Target, a leucine rich repeat variant from Nostoc sp. CENA543: MAKLIELAEGRSSQRAWVAIHPSLPTQILSRLAADIDSDVRLNVAINPHTPVDILVKLADDKNSKVRFHTAINPNTPSSLSQQLLSNLANDKDSMIRLHVAKFLETPVDVLVQLAQDEHSEVRRAANNNPNR

Starting nanobody: QVQLVESGGGLVQAGGSLRLSCAASGRIQSILISGWFRQAPGKEREFVAVVIELSGGKDYAHSVKGRFTISRDNAKNTVYLQMNSLKPEDTAVYYCAVLALLYRRSYKDYWGQGTQVTVSS

Predicted complex (target, then binder):
Amino acid sequence: MAKLIELAEGRSSQRAWVAIHPSLPTQILSRLAADIDSDVRLNVAINPHTPVDILVKLADDKNSKVRFHTAINPNTPSSLSQQLLSNLANDKDSMIRLHVAKFLETPVDVLVQLAQDEHSEVRRAANNNPNR
Amino acid sequence: QVQLVESGGGLVQAGGSLRLSCAASGRIQSILISGWFRQAPGKEREFVAVVIELSGGKDYAHSVKGRFTISRDNAKNTVYLQMNSLKPEDTAVYYCAVLALLYRRSYKDYWGQGTQVTVSS
């Protein structure tokens, strides 16, 4: 515990690594969810133990990678996950749209939209998604 | 049933290089994070390197930064650790680990069996 707290106050790389730790206290997770470094916030969104109240805040993160991982986190409510995936299907970054198209639980109506995407890799992934 | 298989370890003289590979097989939707850890005799397992798939962000233990490089081959579902300028202090069993996304937004971490790296002076 004391070592985790020390790392959470260190360099951004140390804070990013700590953010995925399974035993991190909620208070520290909440602080790291507001970190200036988006890789720190991304790792909080990836962490399968991050509580729902923190994930609800990360759903509004300025970084679309953080929002994508929030959408697929096992603790994120399904309705919020679906809302996030629908919004991310319109993201300016084709890499984000590609990941939405590949995710097996992306809603069918979102996959239909992505099958008409301007980027060929996104269209291919949407068409190959077994949920389509 | 996911398995990780490390390869590429062995005996090398100080200053030499090795490339470790870790191939993931089994039923996984995607790999979210890949990493390398090591354990020297009589010591605790320690972090070596990590890469986040979506951001491409990489991080390294201070003791290996500048000498080791983590990378991925998406086509082969394989993560690599390129180890240059090896020192006797790098002698350890090296483990790969992944955080994997499974079905129904299920997550699980998987660990390889380890591969021995021995650096002679």

The site lay mostly on target helices, from Trp17 past Ile46, Phe68 and His99 to a loop bearing Phe103, Leu104 and Glu105. Numbering is sequential along each chain, not by an antibody scheme. Every structure and outcome here was computed, with the predicted interface as the basis for scoring, and nothing was measured. Each step mutated the parent, the best nanobody so far.

Step 1 changed Leu54 to Phe in CDR2 and Leu101 to Phe in CDR3. Leu54 had nestled among target Lys65, Phe68, His69, Ile96 and His99, while Leu101 touched target Phe103. The variant scored far below the parent. It had no reliable placement on the target. An aromatic ring may have been too bulky for the enclosed position 54, though either mutation could have been responsible.

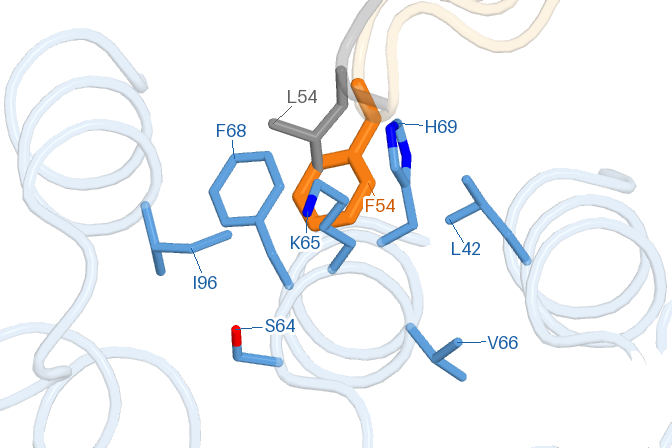
Leu54 to Phe, overlaid on the parent's pose near target Lys65, Phe68 and His69, with the old side chain gray, the new one orange and target residues blue. Each close-up shows one of several predicted models, with close polar atoms joined by dashes; only those that persist from model to model count as bonds in the text.

Step 2 tried Leu54 to Lys at that same pocket, with Gly57 to Trp in CDR2, where the glycine had grazed target Asp39. The pair was predicted to impair binding severely. The binding mode became uncertain. A positive charge beside target Lys65 was a plausible cause, as was replacing a flexible glycine with the largest side chain.

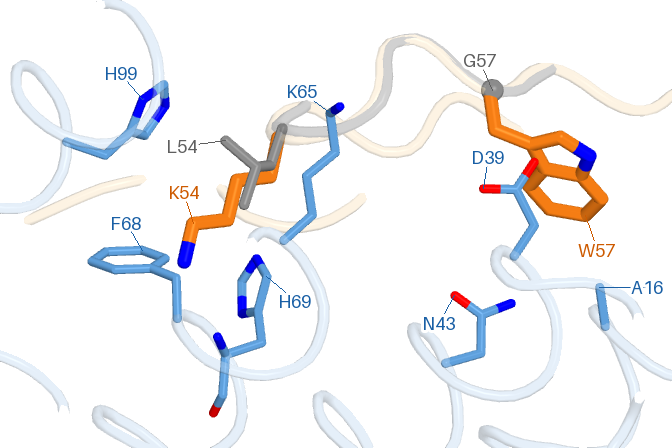
Leu54 to Lys and Gly57 to Trp, overlaid on the parent's pose near target Asp39, Lys65 and His69.

Step 3 combined Glu53 to Ala in CDR2 with Tyr103 to Ser in CDR3. Glu53 had hydrogen-bonded to target His99, and Tyr103 had rested on target Leu104. This design came out far behind in the prediction, with no dependable pose. Both replacements were small, so lost contact surface may have mattered.

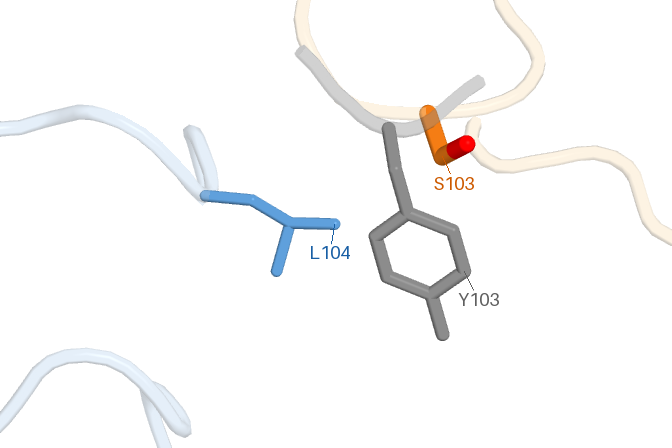
Tyr103 to Ser, with target Leu104.

In step 4, Leu54 to Met at the Phe68 pocket accompanied Ser55 to Phe, whose serine had hydrogen-bonded to target Asp39 and touched target Lys65. The variant scored below the parent and could not be placed with confidence. Methionine kept the hydrophobic character, but phenylalanine could not replace the serine's bond, a possible source of the loss.

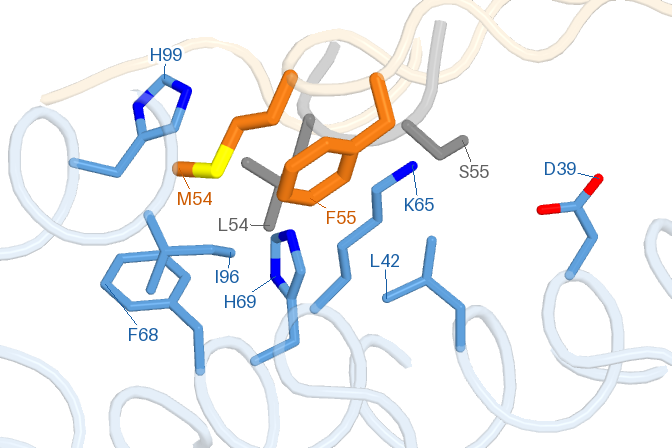
Leu54 to Met and Ser55 to Phe, with target Asp39, Lys65 and Phe68.

Step 5 paired Leu101 to Phe, beside target Phe103, with Tyr107 to Asn in CDR3. Tyr107 had lain against target Pro48 and Pro74 and bonded to the backbone of target Ile72. Predicted binding diminished sharply, and no trustworthy pose emerged. Asparagine may have fitted the prolines poorly, but Phe101 had now featured in two large losses and was also suspect.

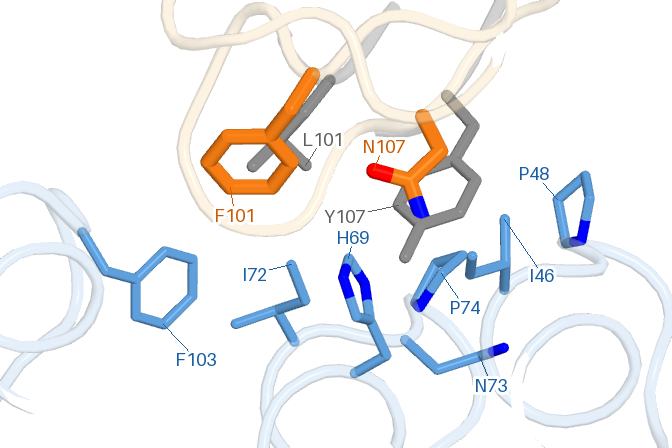
Tyr107 to Asn and Leu101 to Phe, with target Pro48, Pro74 and Phe103.

Step 6 introduced Ser30 to Met in CDR1 and Tyr103 to Ile. Ser30 had made no lasting contact, whereas Tyr103 had touched target Leu104. The design came out far ahead in the prediction and became the parent. Met30 reached target Phe68, and Tyr107 gained a bond to the backbone of target Ile46. Ile103 had no regular partner. New hydrophobic contact at 30 seemed the likelier benefit, though it was not isolated. Glu53 lost its bond to target His99, suggesting that bond was dispensable.

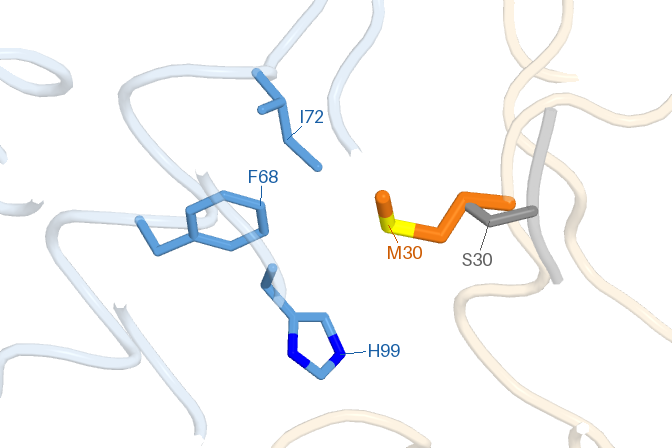
Ser30 to Met, with target Phe68, Ile72 and His99.

Step 7 made two CDR3 mutations, Arg104 to Asn and Tyr107 to Thr. Arg104 had only brushed target Glu105; Tyr107 had contacted target Ile46, Pro48 and Pro74. The variant scored about level with the parent and was not kept. Asn104 made no consistent contact, Thr107 retained only Pro48, and Arg105 lost its bonds to the target backbone. Ile103 picked up target Leu104, but the contacts did not readily explain the tie.

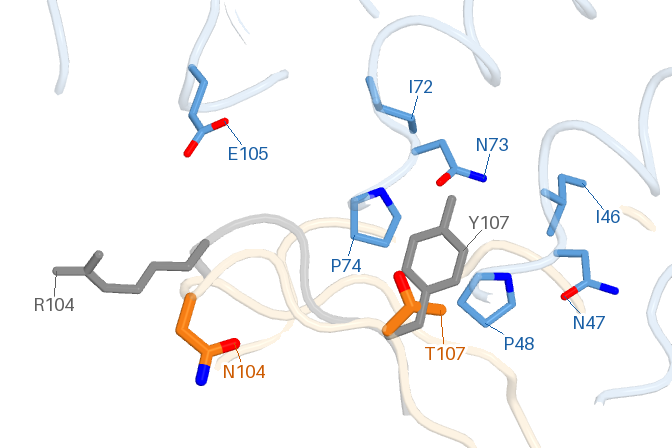
Tyr107 to Thr and Arg104 to Asn, with target Pro48, Pro74 and Glu105.

Step 8 took Leu54 to Glu in the Phe68 pocket and Arg104 to Trp at the fringe of target Glu105. The mutations were predicted to diminish binding greatly. The nanobody shifted, and Trp104 settled against Glu105. Glu54 formed a salt bridge with target Lys65 and a hydrogen bond with target His69, but lost target Phe68, Ile96 and His99. The polar bonds apparently could not repay the lost packing.

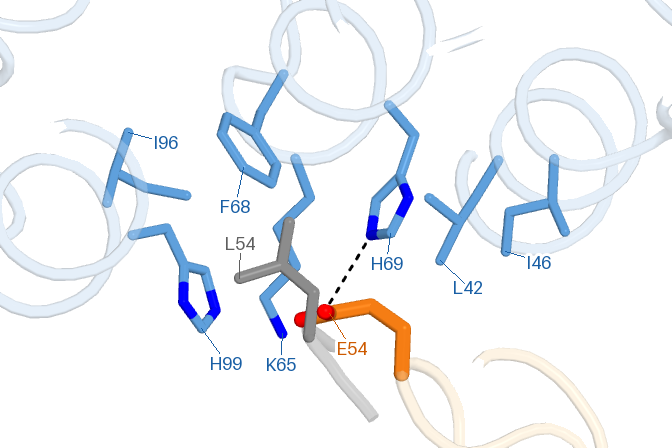
Leu54 to Glu, with target Lys65, Phe68, His69 and Ile96.

Step 9 changed Ile33 to Phe in CDR1 and Arg105 to Asn in CDR3. Ile33 had met target Ile20 and Ile46. Arg105 had formed a salt bridge with target Glu105, bonded to the backbone of target Asn73 and Thr76, and lain along target Ile72 and Phe103. The result scored far below the parent, its pose unresolved. Asparagine probably lacked the necessary reach and charge, and Phe33 may have crowded its neighbours.

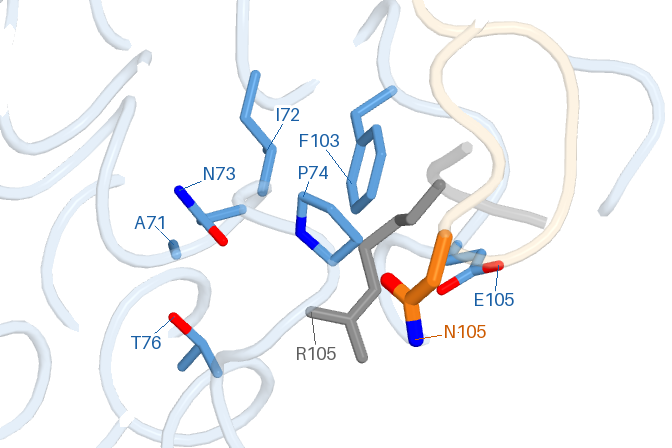
Arg105 to Asn, with target Asn73, Thr76, Phe103 and Glu105.

Step 10 combined Ile52 to Ala in CDR2 with Arg104 to Val. Ile52 had leaned on target Leu42, and Arg104 had skimmed target Glu105. Here the prediction put the variant far behind, without a credible pose. Since asparagine had been tolerated at 104, lost hydrophobic bulk at 52 was the more likely cause, although branched valine could have disturbed CDR3.

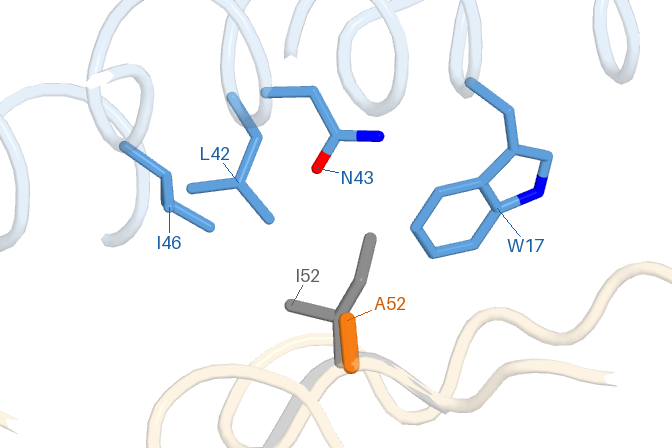
Ile52 to Ala, with target Leu42, Asn43 and Ile46.

Step 11 brought Tyr107 to Arg and Asp109 to Ile in CDR3. Tyr107 had spanned target Ile46, Pro48 and Pro74, while Asp109 had no stable partner. The pair was predicted to improve binding and was carried forward. Arg107 bonded to the backbone of target Ile46 and Ile72 and still touched Pro48. Met30 extended to target Lys102 and Phe103. Arginine's long reach to backbone carbonyls probably helped, though an indirect contribution from Ile109, which stayed off the target, remained possible.

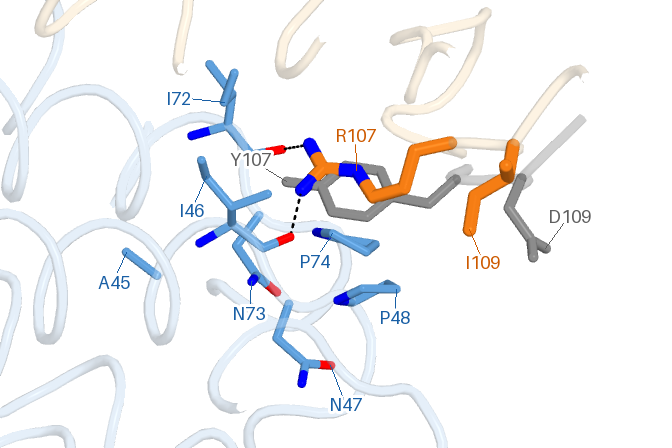
Tyr107 to Arg and Asp109 to Ile, with target Ile46, Pro48 and Ile72.

Step 12 tested Gly57 to Arg, at the edge of target Asp39, with Arg107 to Leu, where the arginine had held those two backbone bonds. Binding was predicted to be strongly impaired. Arg57 made salt bridges with target Asp37 and Asp39, while Leu107 touched target Pro48 and Pro74 without hydrogen bonding. The new bridges perhaps failed to offset the lost bonds, or CDR2 needed its glycine.

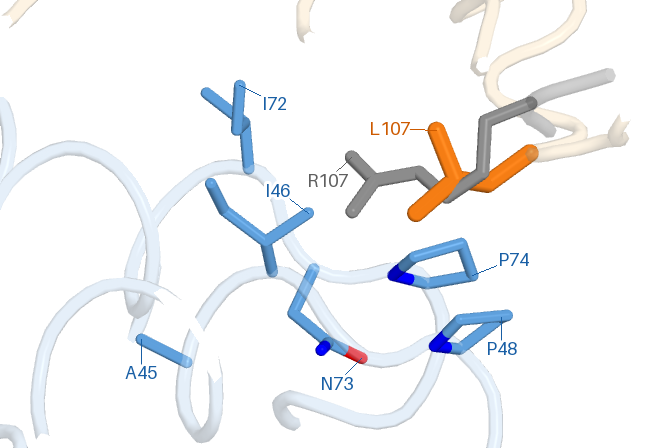
Arg107 to Leu, with target Ile46, Pro48 and Pro74.

Step 13 mutated Val50 to Tyr and Asp59 to Ser in CDR2. Val50 had touched target Trp17, and Asp59 had hydrogen-bonded to target Ser13. This variant scored above the parent and replaced it. Tyr50 kept the Trp17 contact and added a hydrogen bond to target Asn43, while Ser59 only grazed Ser13. A ring tipped with a hydroxyl plausibly suited this mixed surface, though the two effects were not separated.

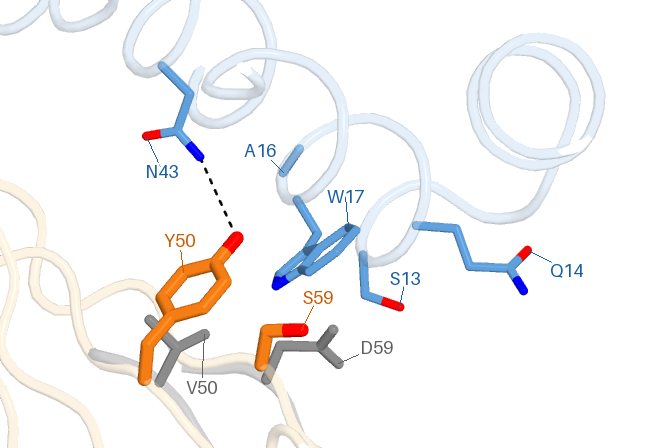
Val50 to Tyr and Asp59 to Ser, with target Ser13, Trp17 and Asn43.

Step 14 paired Met30 to Arg with Gly57 to Ser. Met30 had covered target Phe68, His99, Lys102 and Phe103, and Gly57 had lightly touched target Asp39. The design fell far behind in the prediction. Ser57 bonded to Asp39 and Arg30 to the His99 backbone, but Arg30 lost Lys102 and Phe103, and Leu54 lost target Phe68 and Ile96. A charge near Lys102, or a stiffer CDR2, may have loosened the hydrophobic centre.

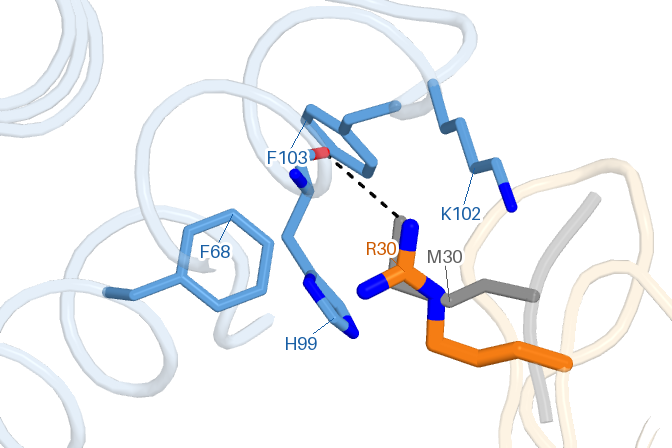
Met30 to Arg, with target Phe68, His99, Lys102 and Phe103.

Step 15 changed Arg105 to Leu and Arg107 to Gln. Arg105 had linked target Glu105, Asn73 and Thr76, and Arg107 had bonded to the backbone of target Ile72. Together they were predicted to diminish binding, so the parent stood. Leu105 scarcely reached target Pro74, Gln107 touched only target Pro48, and Tyr50 lost its bond to target Asn43. Losing CDR3's polar anchors was the probable reason.

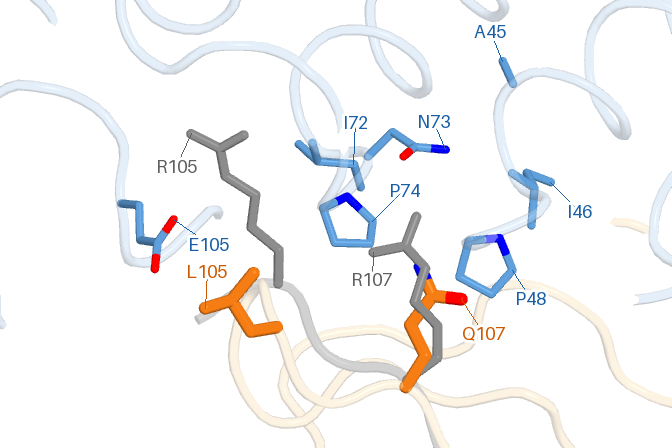
Arg105 to Leu and Arg107 to Gln, with target Ile72, Pro74 and Glu105.

The best design came from step 13 and carried Met30, Tyr50, Ser59, Ile103, Arg107 and Ile109. It scored far above the start, with a confidently predicted interface.

Final nanobody: QVQLVESGGGLVQAGGSLRLSCAASGRIQMILISGWFRQAPGKEREFVAYVIELSGGKSYAHSVKGRFTISRDNAKNTVYLQMNSLKPEDTAVYYCAVLALLIRRSRKIYWGQGTQVTVSS

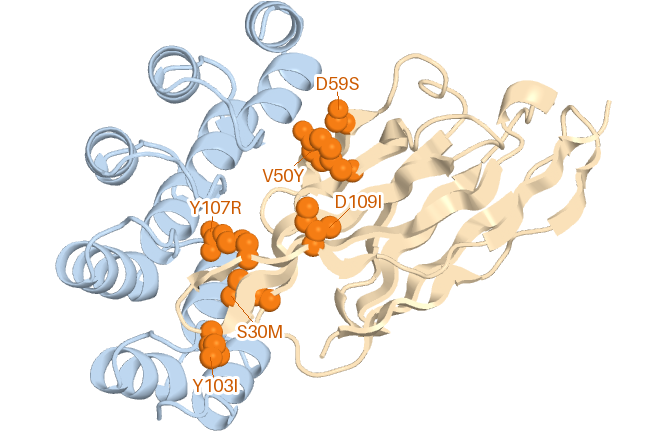
The final complex, with the target pale blue, the nanobody pale orange and side chains differing from the start as orange spheres.

The predictions favored a hydrophobic centre, with nanobody Met30 and Leu54 sharing target Phe68 and His99, flanked by aliphatic residues at 33, 52 and 101. Around it they favored Tyr50 against target Trp17 and Asn43, Ser55 bonded to target Asp39, Arg105 paired with target Glu105, and Arg107 reaching the target Ile72 backbone. Positions 103, 104 and 109 made little direct contact.

They disfavored designs with charge at 30 or 54, aromatic rings at 33, 54, 55 or 101, shorter side chains at 52 or 105, or any tested replacement of Gly57. Mutations always came in pairs, so these assignments remained inferences, but new polar bonds repeatedly failed to rescue designs that had given up central packing.